User: I have an 88-residue minibinder aimed at a bacterial ribbon-helix-helix protein, a CopG domain-containing protein.
Target sequence: MSTLSVPLTRNLEDIVNSFVKKGYASNKAEVMRKALVFLAEEEAVQEVLRAEKELLEGKILRGDIRKIMSKMP
Starting binder sequence: DSLEKRLLAMFKLAVEEGQKEGKDKELFDKAAKLLEKFEKAVKNKDKKALEEILKEIESLLEEANKTPSGRKIQPYLYVFRRLAREAQ

The predicted pose of the binder on its target:
Amino acid sequence: MSTLSVPLTRNLEDIVNSFVKKGYASNKAEVMRKALVFLAEEEAVQEVLRAEKELLEGKILRGDIRKIMSKMP
Amino acid sequence: DSLEKRLLAMFKLAVEEGQKEGKDKELFDKAAKLLEKFEKAVKNKDKKALEEILKEIESLLEEANKTPSGRKIQPYLYVFRRLAREAQ
Repeated sequence: MSTLSVPLTRNLEDIVNSFVKKGYASNKAEVMRKALVFLAEEEAVQEVLRAEKELLEGKILRGDIRKIMSKMP
Repeated sequence: DSLEKRLLAMFKLAVEEGQKEGKDKELFDKAAKLLEKFEKAVKNKDKKALEEILKEIESLLEEANKTPSGRKIQPYLYVFRRLAREAQ
């Protein structure tokens, strides 16, 4: 486990507080953890869709799928 | 095809390729068994099984993170996690 300090603007802090108040998360740290996982999922979807496109276009073989994943932005 | 079906097909392909050989074959074997559980849980609309599957995916993500080769497959595990979460 590690800790990261993240300075927030007033607007971002208000957003984080709003999520806690609405019950989406039990505390501010949980809001940040959920947001990071959401971002990771979204980036993963884009990487997999890029691999799908290249497979369908014949630019890669099915055995190359791991190689394409390493090029995520 | 729906986005969910396309993502699932790509996950299945990655698992199938990973099971053939390599340092991460055991990880892919685990993912394949979990995929079978997922498909059964979706068919049966078993929300409790889906919650358990989400926890097992977290364990696979941690296992994958232990090696450079495992980290390359993490995007597929995150996609699988998204599919399981949305299937609830």
How does the starting design sit?

Advisor: Two binder helices do most of the work. On the first, Leu3, Leu7, Met10 and Leu13 form a greasy stripe against target residues including Val45, Val48, Leu49 and Ile65, while Arg6 pairs with target Glu52. On the fourth, Tyr76 and Val79 cover target Val48, Tyr78 lies on target Ala40 and Glu41, and Arg81, Arg82 and Arg85 face the acidic target pair Glu41 and Glu42. All of this, outcomes included, is a structure prediction model's reading of the interface; none of it was measured in a lab. Mutations carry forward only when the variant is predicted to beat the working design.

User: Step one pairs Arg6Asn with Leu13Trp, both on the first helix. Arg6 salt-bridges target Glu52; Leu13 rests on target Arg62 and Ile65. Is the variant a weaker or stronger predicted partner?

Advisor: Weaker, it appears from the prediction, so the working design stays. Asn6 keeps a hydrogen bond to target Glu52, and Trp13 swaps target Ile65 for Leu55. Losing the charge pair probably hurts, though the two changes can't be separated.

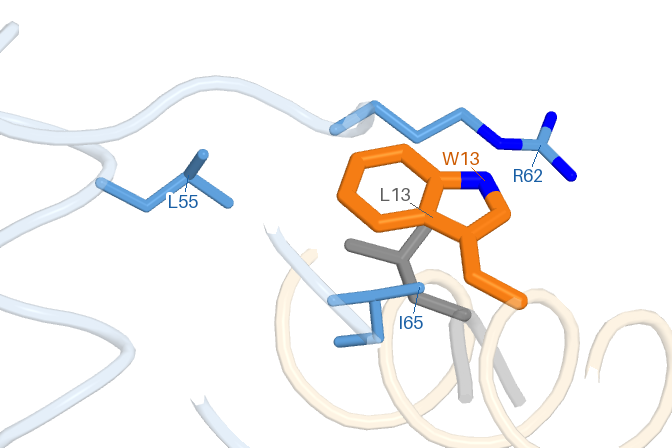
Close-up of Leu13Trp near target Leu55, Arg62 and Ile65, with the old side chain gray, the new one orange and the target blue. The close-ups each come from a single predicted structure, whose polar contacts are dashed; the description keeps to bonds found in a majority of the models.

User: Now Arg6Lys with Leu13Glu, at the same two positions and starting from the same contacts. Which way does predicted affinity move?

Advisor: Sharply downward, and neither mutation is kept. The model finds no reliable placement for this variant, so there are no new contacts to read. Lysine keeps the positive charge, so the likelier problem is an acid where Leu13 met target Ile65, but that is inference.

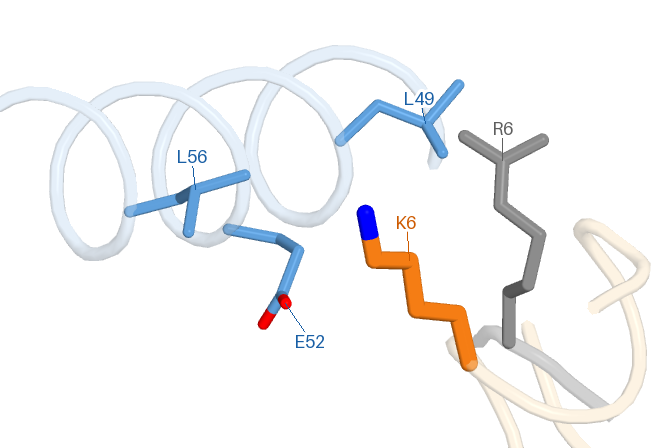
Close-up of Arg6Lys with target Leu49, Glu52 and Leu56.

User: Next is Leu3Ala with Glu16Gln. Leu3, early in the first helix, covers target Leu49; Glu16, further along, has no steady contact. Is it predicted to bind less well than the working design?

Advisor: Yes, less well by prediction, and the design is unchanged. Ala3 loses target Leu49, Gln16 still touches nothing steadily, the pose shifts, and Arg6 no longer lies against target Glu52. Alanine is probably too small to fill leucine's place.

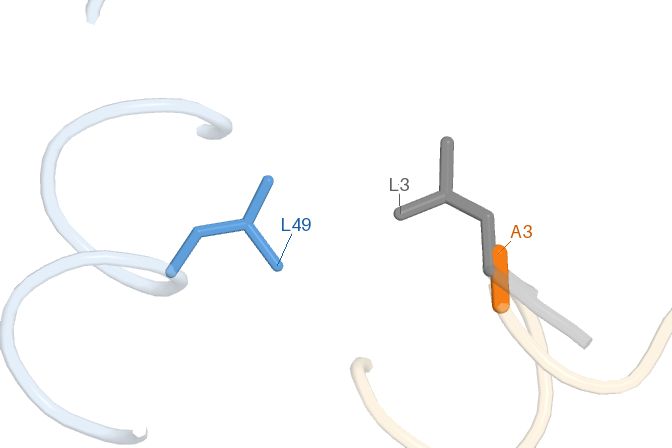
Close-up of Leu3Ala beside target Leu49.

User: Then Glu21Met with Tyr76Ser. Glu21, in the loop after the first helix, only grazes target Arg66; Tyr76, on the fourth helix, covers target Val48. Would you expect a gain or loss of affinity?

Advisor: A loss is predicted, so both are dropped. Met21 now lies on target Arg66, but Ser76 has only a faint contact with target Met69, and Arg82 leaves target Val45. Serine is small and polar, which plausibly costs more than Met21 returns.

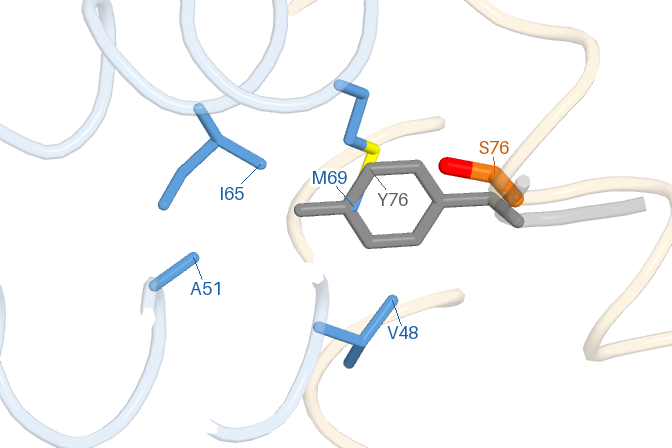
Close-up of Tyr76Ser with target Val48, Ala51, Ile65 and Met69.

User: What about Lys72Ala with Arg81Gln, both on the fourth helix? Lys72 touches target Ser70, and Arg81 salt-bridges target Glu41. Is predicted binding worse or better?

Advisor: Better, according to the model, so both mutations join the working design. Gln81 replaces the salt bridge with a hydrogen bond to target Glu41, while Ala72 barely meets target Arg66 and Met69. Elsewhere, Arg82 adds target Phe38 and a salt bridge to Glu41, and Glu21 pairs with target Arg66. Perhaps a neutral residue at 81 is enough when Arg82 and Arg85 supply charge; the split between the two mutations is unknown.

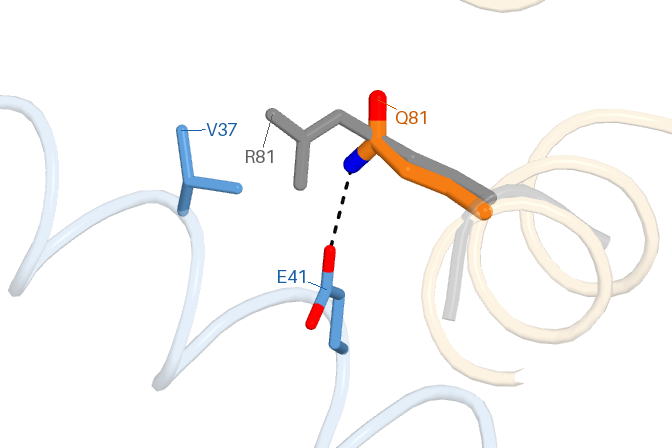
Close-up of Arg81Gln with target Val37 and Glu41.

User: From that design, Leu7Tyr with Leu13Phe. On the first helix, Leu7 fits against target Val45, Val48 and Leu49, and Leu13 against target Arg62 and Ile65. Should this pair go into the affinity-maturation round?

Advisor: No; it is predicted to undermine binding. Tyr7 loses target Val48, and Phe13 moves to target Leu55 and Ile60. Leu3 also leaves target Leu49, and the salt bridge from Glu16 to target Arg62 disappears. Bulkier rings may not fit where the leucines did. The previous design carries on.

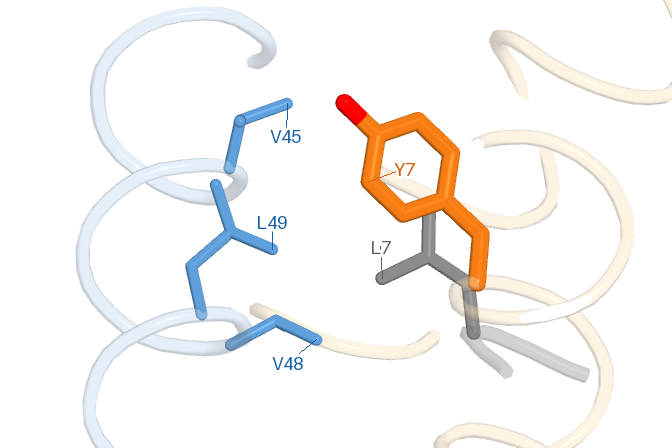
Close-up of Leu7Tyr with target Val45, Val48 and Leu49.

User: Leu13Glu returns, now with Tyr76Phe. Leu13 has the contacts just described; Tyr76 covers target Val48, Ile65, Arg66 and Met69, and its side chain hydrogen-bonds to the backbone of Ile65. Weaker or stronger?

Advisor: Much weaker, the model suggests, so neither is adopted. Glu13 keeps only target Ile65. Phe76 holds most of the packing but, lacking the hydroxyl, loses the hydrogen bond and target Arg66. A charged residue on a greasy contact is a likely contributor, though the shares are unclear.

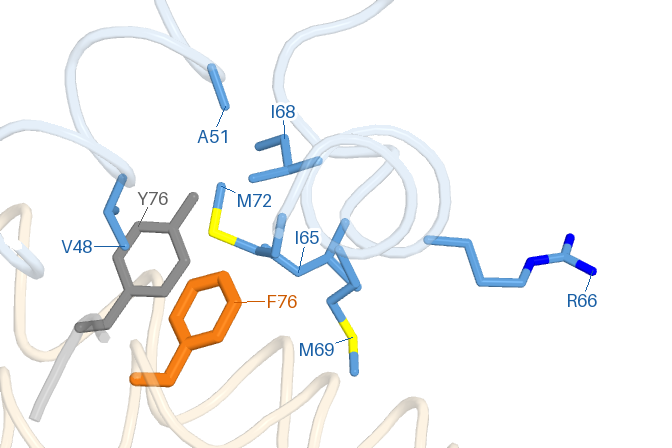
Close-up of Tyr76Phe with target Val48, Ala51, Ile65, Arg66, Ile68, Met69 and Met72.

User: Now Glu17Ile with Arg85Asn. Glu17, on the first helix, salt-bridges target Arg62 and touches Gly63; Arg85, near the end of the fourth, salt-bridges target Glu41. Where does predicted affinity go?

Advisor: Downward, and the working design holds its place. Ile17 turns to target Ile65 and Met69, while Asn85 scarcely reaches target Glu41. Two charge pairs vanish with these side chains, and Glu16's salt bridge to target Arg62 goes too. The new greasy contacts apparently don't compensate.

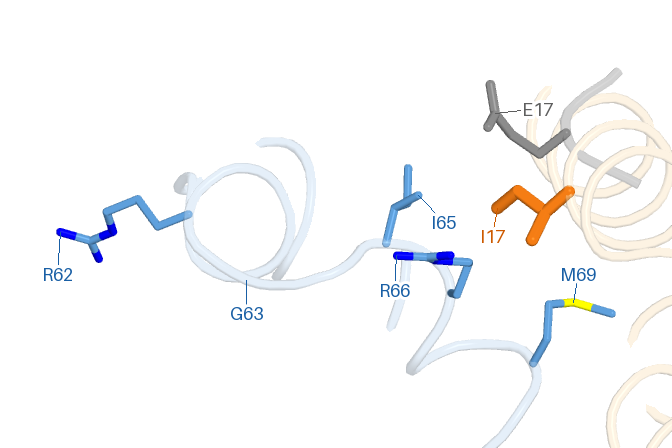
Close-up of Glu17Ile with target Arg62, Gly63, Ile65, Arg66 and Met69.

User: Consider Arg82Lys with Arg85Lys. Arg82 touches target Phe38 and salt-bridges Glu41 and Glu42; Arg85 salt-bridges target Glu41. Is the variant predicted to bind less well?

Advisor: No, about equally well, so the working design keeps its arginines. Lys82 retains the salt bridge to target Glu42 and trades Phe38 for Val45; Lys85 retains its pairing with target Glu41. Preserving positive charge at both positions probably explains the even result.

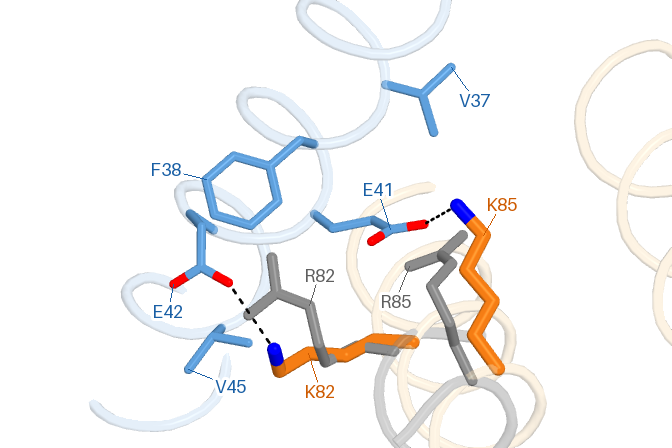
Close-up of Arg82Lys and Arg85Lys with target Val37, Phe38, Glu41, Glu42 and Val45.

User: Leu7Gln with Gln81Arg, then. Leu7 sits on target Val45, Val48 and Leu49; Gln81 hydrogen-bonds target Glu41, and this mutation restores the original arginine. Gain or loss?

Advisor: A large loss of affinity is predicted, and both are rejected. The model can't place the variant with confidence, so the contacts offer no explanation. Since arginine at 81 was tolerated in the starting design, polar Gln7 against a greasy patch is the stronger suspect.

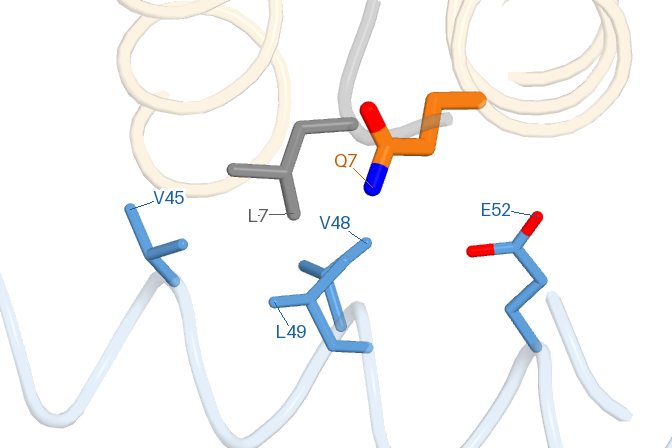
Close-up of Leu7Gln with target Val45, Val48, Leu49 and Glu52.

User: Arg6Leu with Phe28Tyr is next. Arg6 salt-bridges target Glu52; Phe28, on the second helix, only brushes target Arg66. Is predicted binding worse or better?

Advisor: Far worse, so nothing changes in the working design. Leu6 still touches target Glu52 but cannot pair with its charge. Tyr28 actually gains a hydrogen bond and packing with target Arg66. Meanwhile Glu17 comes close to target Asp64, a like charge, and Glu16 loses target Arg62. The missing charge at 6 may matter, but the contacts don't settle it.

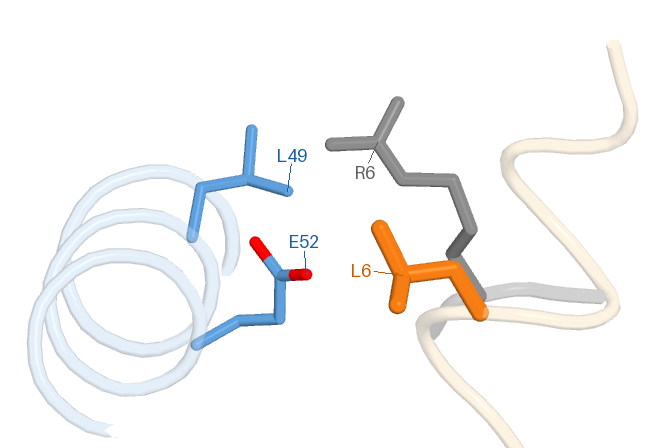
Close-up of Arg6Leu with target Leu49 and Glu52.

User: Would you send Leu7Val with Gln81Gly to affinity maturation? Leu7 still covers target Val45, Val48 and Leu49, and Gln81 still hydrogen-bonds target Glu41.

Advisor: No; a severe drop in binding is predicted, and the design stays put. Val7 merely grazes target Val48, Gly81 reaches nothing steadily, and Val79 loses target Val48. Valine is greasy but shorter than leucine, and glycine has no side chain to bond with target Glu41; either could contribute.

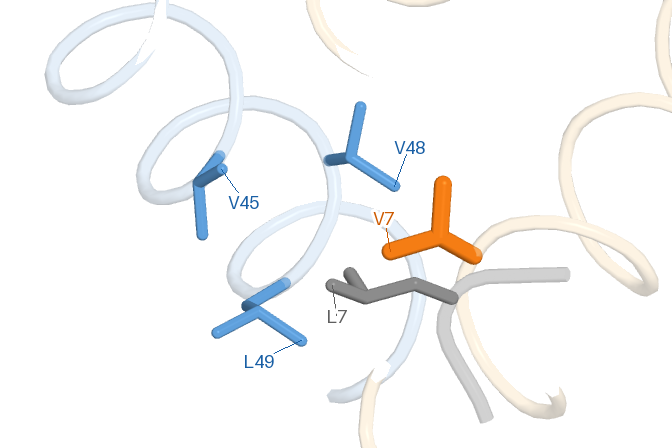
Close-up of Leu7Val with target Val45, Val48 and Leu49.

User: On the fourth helix, Tyr76Arg with Val79Leu. Tyr76 has its broad contact and hydrogen bond around target Ile65; Val79 nestles against target Ala44, Val45 and Val48. Weaker or stronger?

Advisor: Far weaker, by the model's estimate, and both are discarded. No trustworthy pose emerges. A positive charge at 76 would sit near target Arg66, a plausible clash of like charges, but Val79Leu can't be cleared of blame.

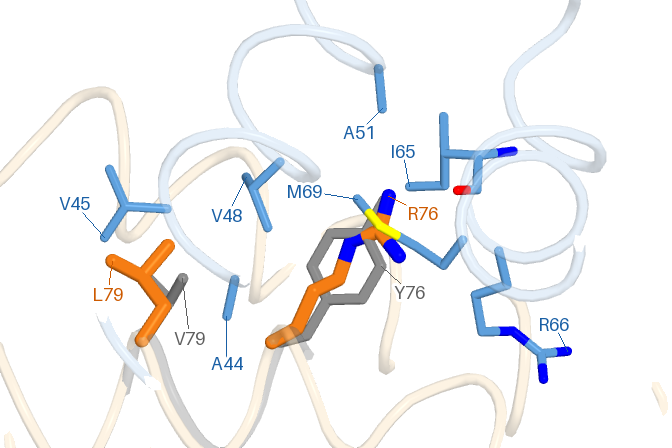
Tyr76Arg and Val79Leu laid onto the earlier design's pose, with target Ala44, Val45, Val48, Ala51, Ile65, Arg66 and Met69.

User: How does predicted affinity move with Glu17Leu and Arg82Gln? Glu17 salt-bridges target Arg62, and Arg82 salt-bridges target Glu41 and Glu42.

Advisor: Steeply downward, leaving the working design as it was. The interface isn't predicted confidently enough to list new contacts. Both replacements are uncharged, so losing the salt bridges on two helices is a reasonable inference.

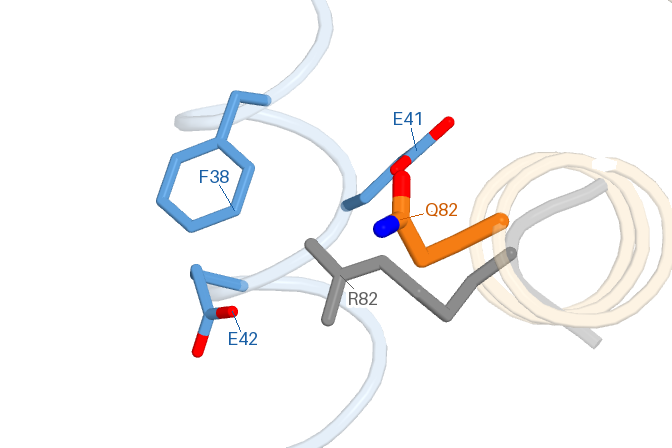
Arg82Gln laid onto the earlier design's pose, with target Phe38, Glu41 and Glu42.

User: The same positions again, as Glu17Arg with Arg82His, replacing the same salt bridges. Does this one bind less well?

Advisor: Yes, much less well in the prediction, so neither is taken up. Again, the binding pose is too uncertain to interpret. Arg17 would put positive charge near target Arg62, where Glu17 had an attractive partner; that is a likely fault, with His82's share unknown.

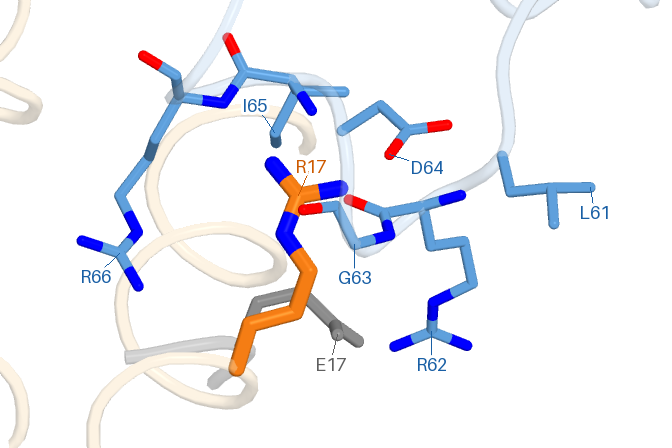
Glu17Arg laid onto the earlier design's pose, with target Leu61, Arg62, Gly63, Asp64, Ile65 and Arg66.

User: Leu7Tyr comes back, this time with Tyr78Asn. Leu7 covers target Val45, Val48 and Leu49; Tyr78, on the fourth helix, lies on target Ala40 and Glu41. Likely gain or loss?

Advisor: A heavy loss is expected, and the working design survives intact. The model commits to no clear pose. Asn78 is smaller and lacks tyrosine's ring, so it probably covers less of the target, while Tyr7 was also part of an earlier losing pair.

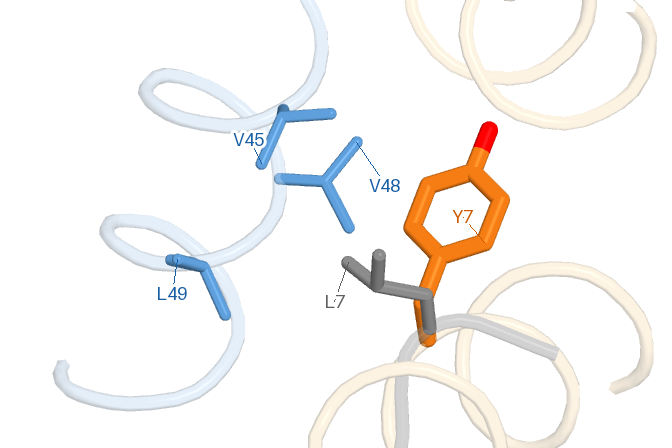
Leu7Tyr laid onto the earlier design's pose, with target Val45, Val48 and Leu49.

User: Try Leu13Met with Ile73Gly. Leu13 touches target Arg62 and Ile65; Ile73, at the start of the fourth helix, rests on target Arg66. Is predicted binding better or worse?

Advisor: Better, so both enter the working design. Met13 keeps target Arg62 and Ile65 and adds Leu55, while Gly73 barely meets target Arg66. On the second helix, Asp24 now salt-bridges target Arg66 and Phe28 packs against it. Methionine's long, flexible, greasy side chain probably suits this spot, though Ile73Gly may share the credit.

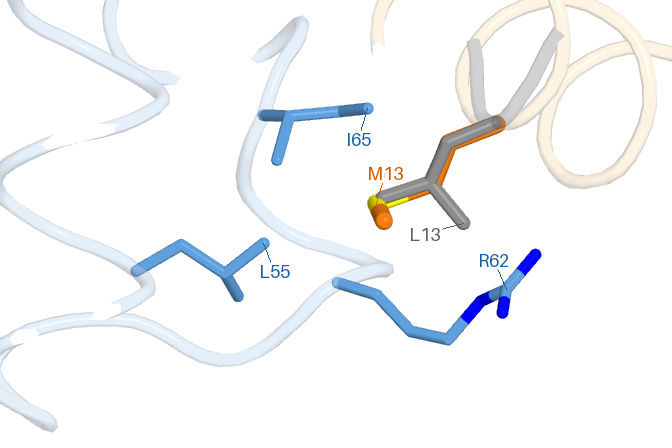
Close-up of Leu13Met with target Leu55, Arg62 and Ile65.

User: Building on that, Met13Glu with Tyr78Trp. Met13 touches target Leu55, Arg62 and Ile65; Tyr78 lies on target Ala40, Glu41 and Ala44. Is this one for affinity maturation?

Advisor: No; it is predicted to damage binding badly, and Met13 and Tyr78 remain. Glu13 has no steady contact, whereas Trp78 keeps all three of tyrosine's. The pose shifts, and Arg6, Leu7 and Met10 each lose a contact. Glutamate's charge is the likelier culprit, without proof.

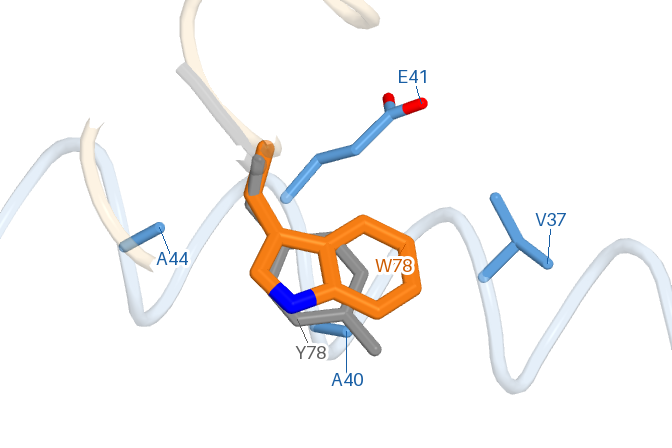
Close-up of Tyr78Trp with target Val37, Ala40, Glu41 and Ala44.

User: And Met13Phe with Arg85Val? Met13 has those same three contacts, and Arg85 salt-bridges target Glu41. Weaker or stronger?

Advisor: Much weaker, the prediction says, so the working design stands. Phe13 keeps target Leu55 and Ile65 but loses Arg62; Val85 touches nothing steadily. Tyr76 also loses its hydrogen bond to the backbone of target Ile65. Valine cannot replace arginine's charge, a probable part of the loss.

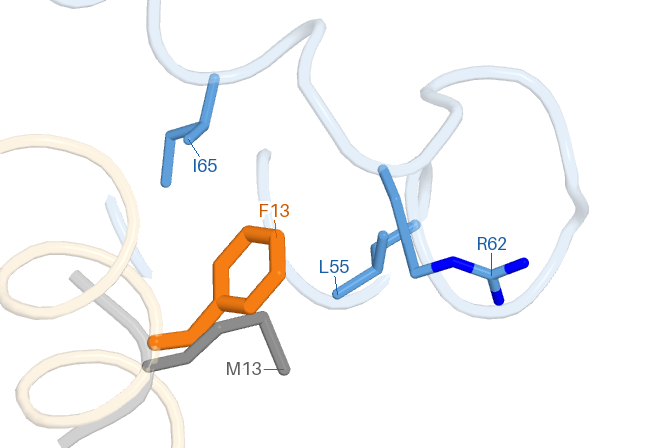
Close-up of Met13Phe with target Leu55, Arg62 and Ile65.

User: Where does that leave the best design?

Advisor: It is the starting binder with Lys72Ala, Arg81Gln, Leu13Met and Ile73Gly, and it is predicted to bind better than the start.
Best design sequence: DSLEKRLLAMFKMAVEEGQKEGKDKELFDKAAKLLEKFEKAVKNKDKKALEEILKEIESLLEEANKTPSGRAGQPYLYVFQRLAREAQ

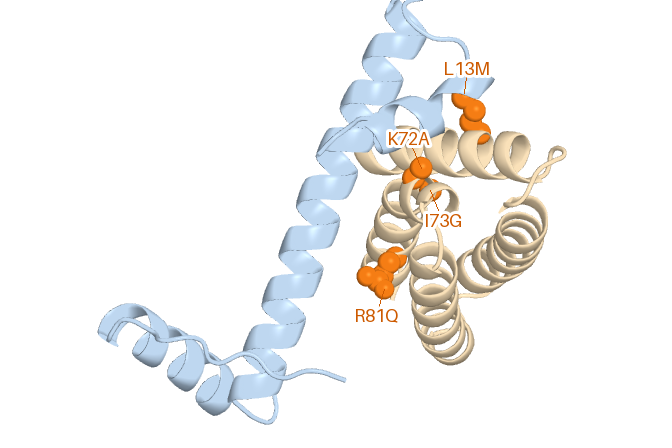
The whole complex, with the target pale blue, the binder pale orange and the side chains that differ from the start shown as orange spheres.

User: So what does this target want from a binder?

Advisor: The predictions favor a greasy stripe on the first helix, flanked by charges that complement the target's. Keep leucine at 7: tyrosine, glutamine and valine all sit in losing pairs. Leucine also looks preferable to alanine at 3. At 13, favor flexible methionine; glutamate appears in three heavy losses, and the aromatic rings tried there fare poorly too.

Keep Arg6 for target Glu52 and Glu17 for target Arg62, since every replacement tried at either position comes with a loss. On the fourth helix, positions 82 and 85 want positive charge toward target Glu41 and Glu42; lysine appears to serve as well as arginine, while uncharged replacements accompany losses. Gln81 seems sufficient beside them.

Tyr76 offers both a broad ring and a hydrogen bond, and serine, phenylalanine and arginine all accompany losses. Keep Tyr78 and Val79 as well, on thinner evidence. Above all, avoid acids in the greasy stripe and like charges facing each other. Because every step changes two residues, these are leanings rather than isolated effects.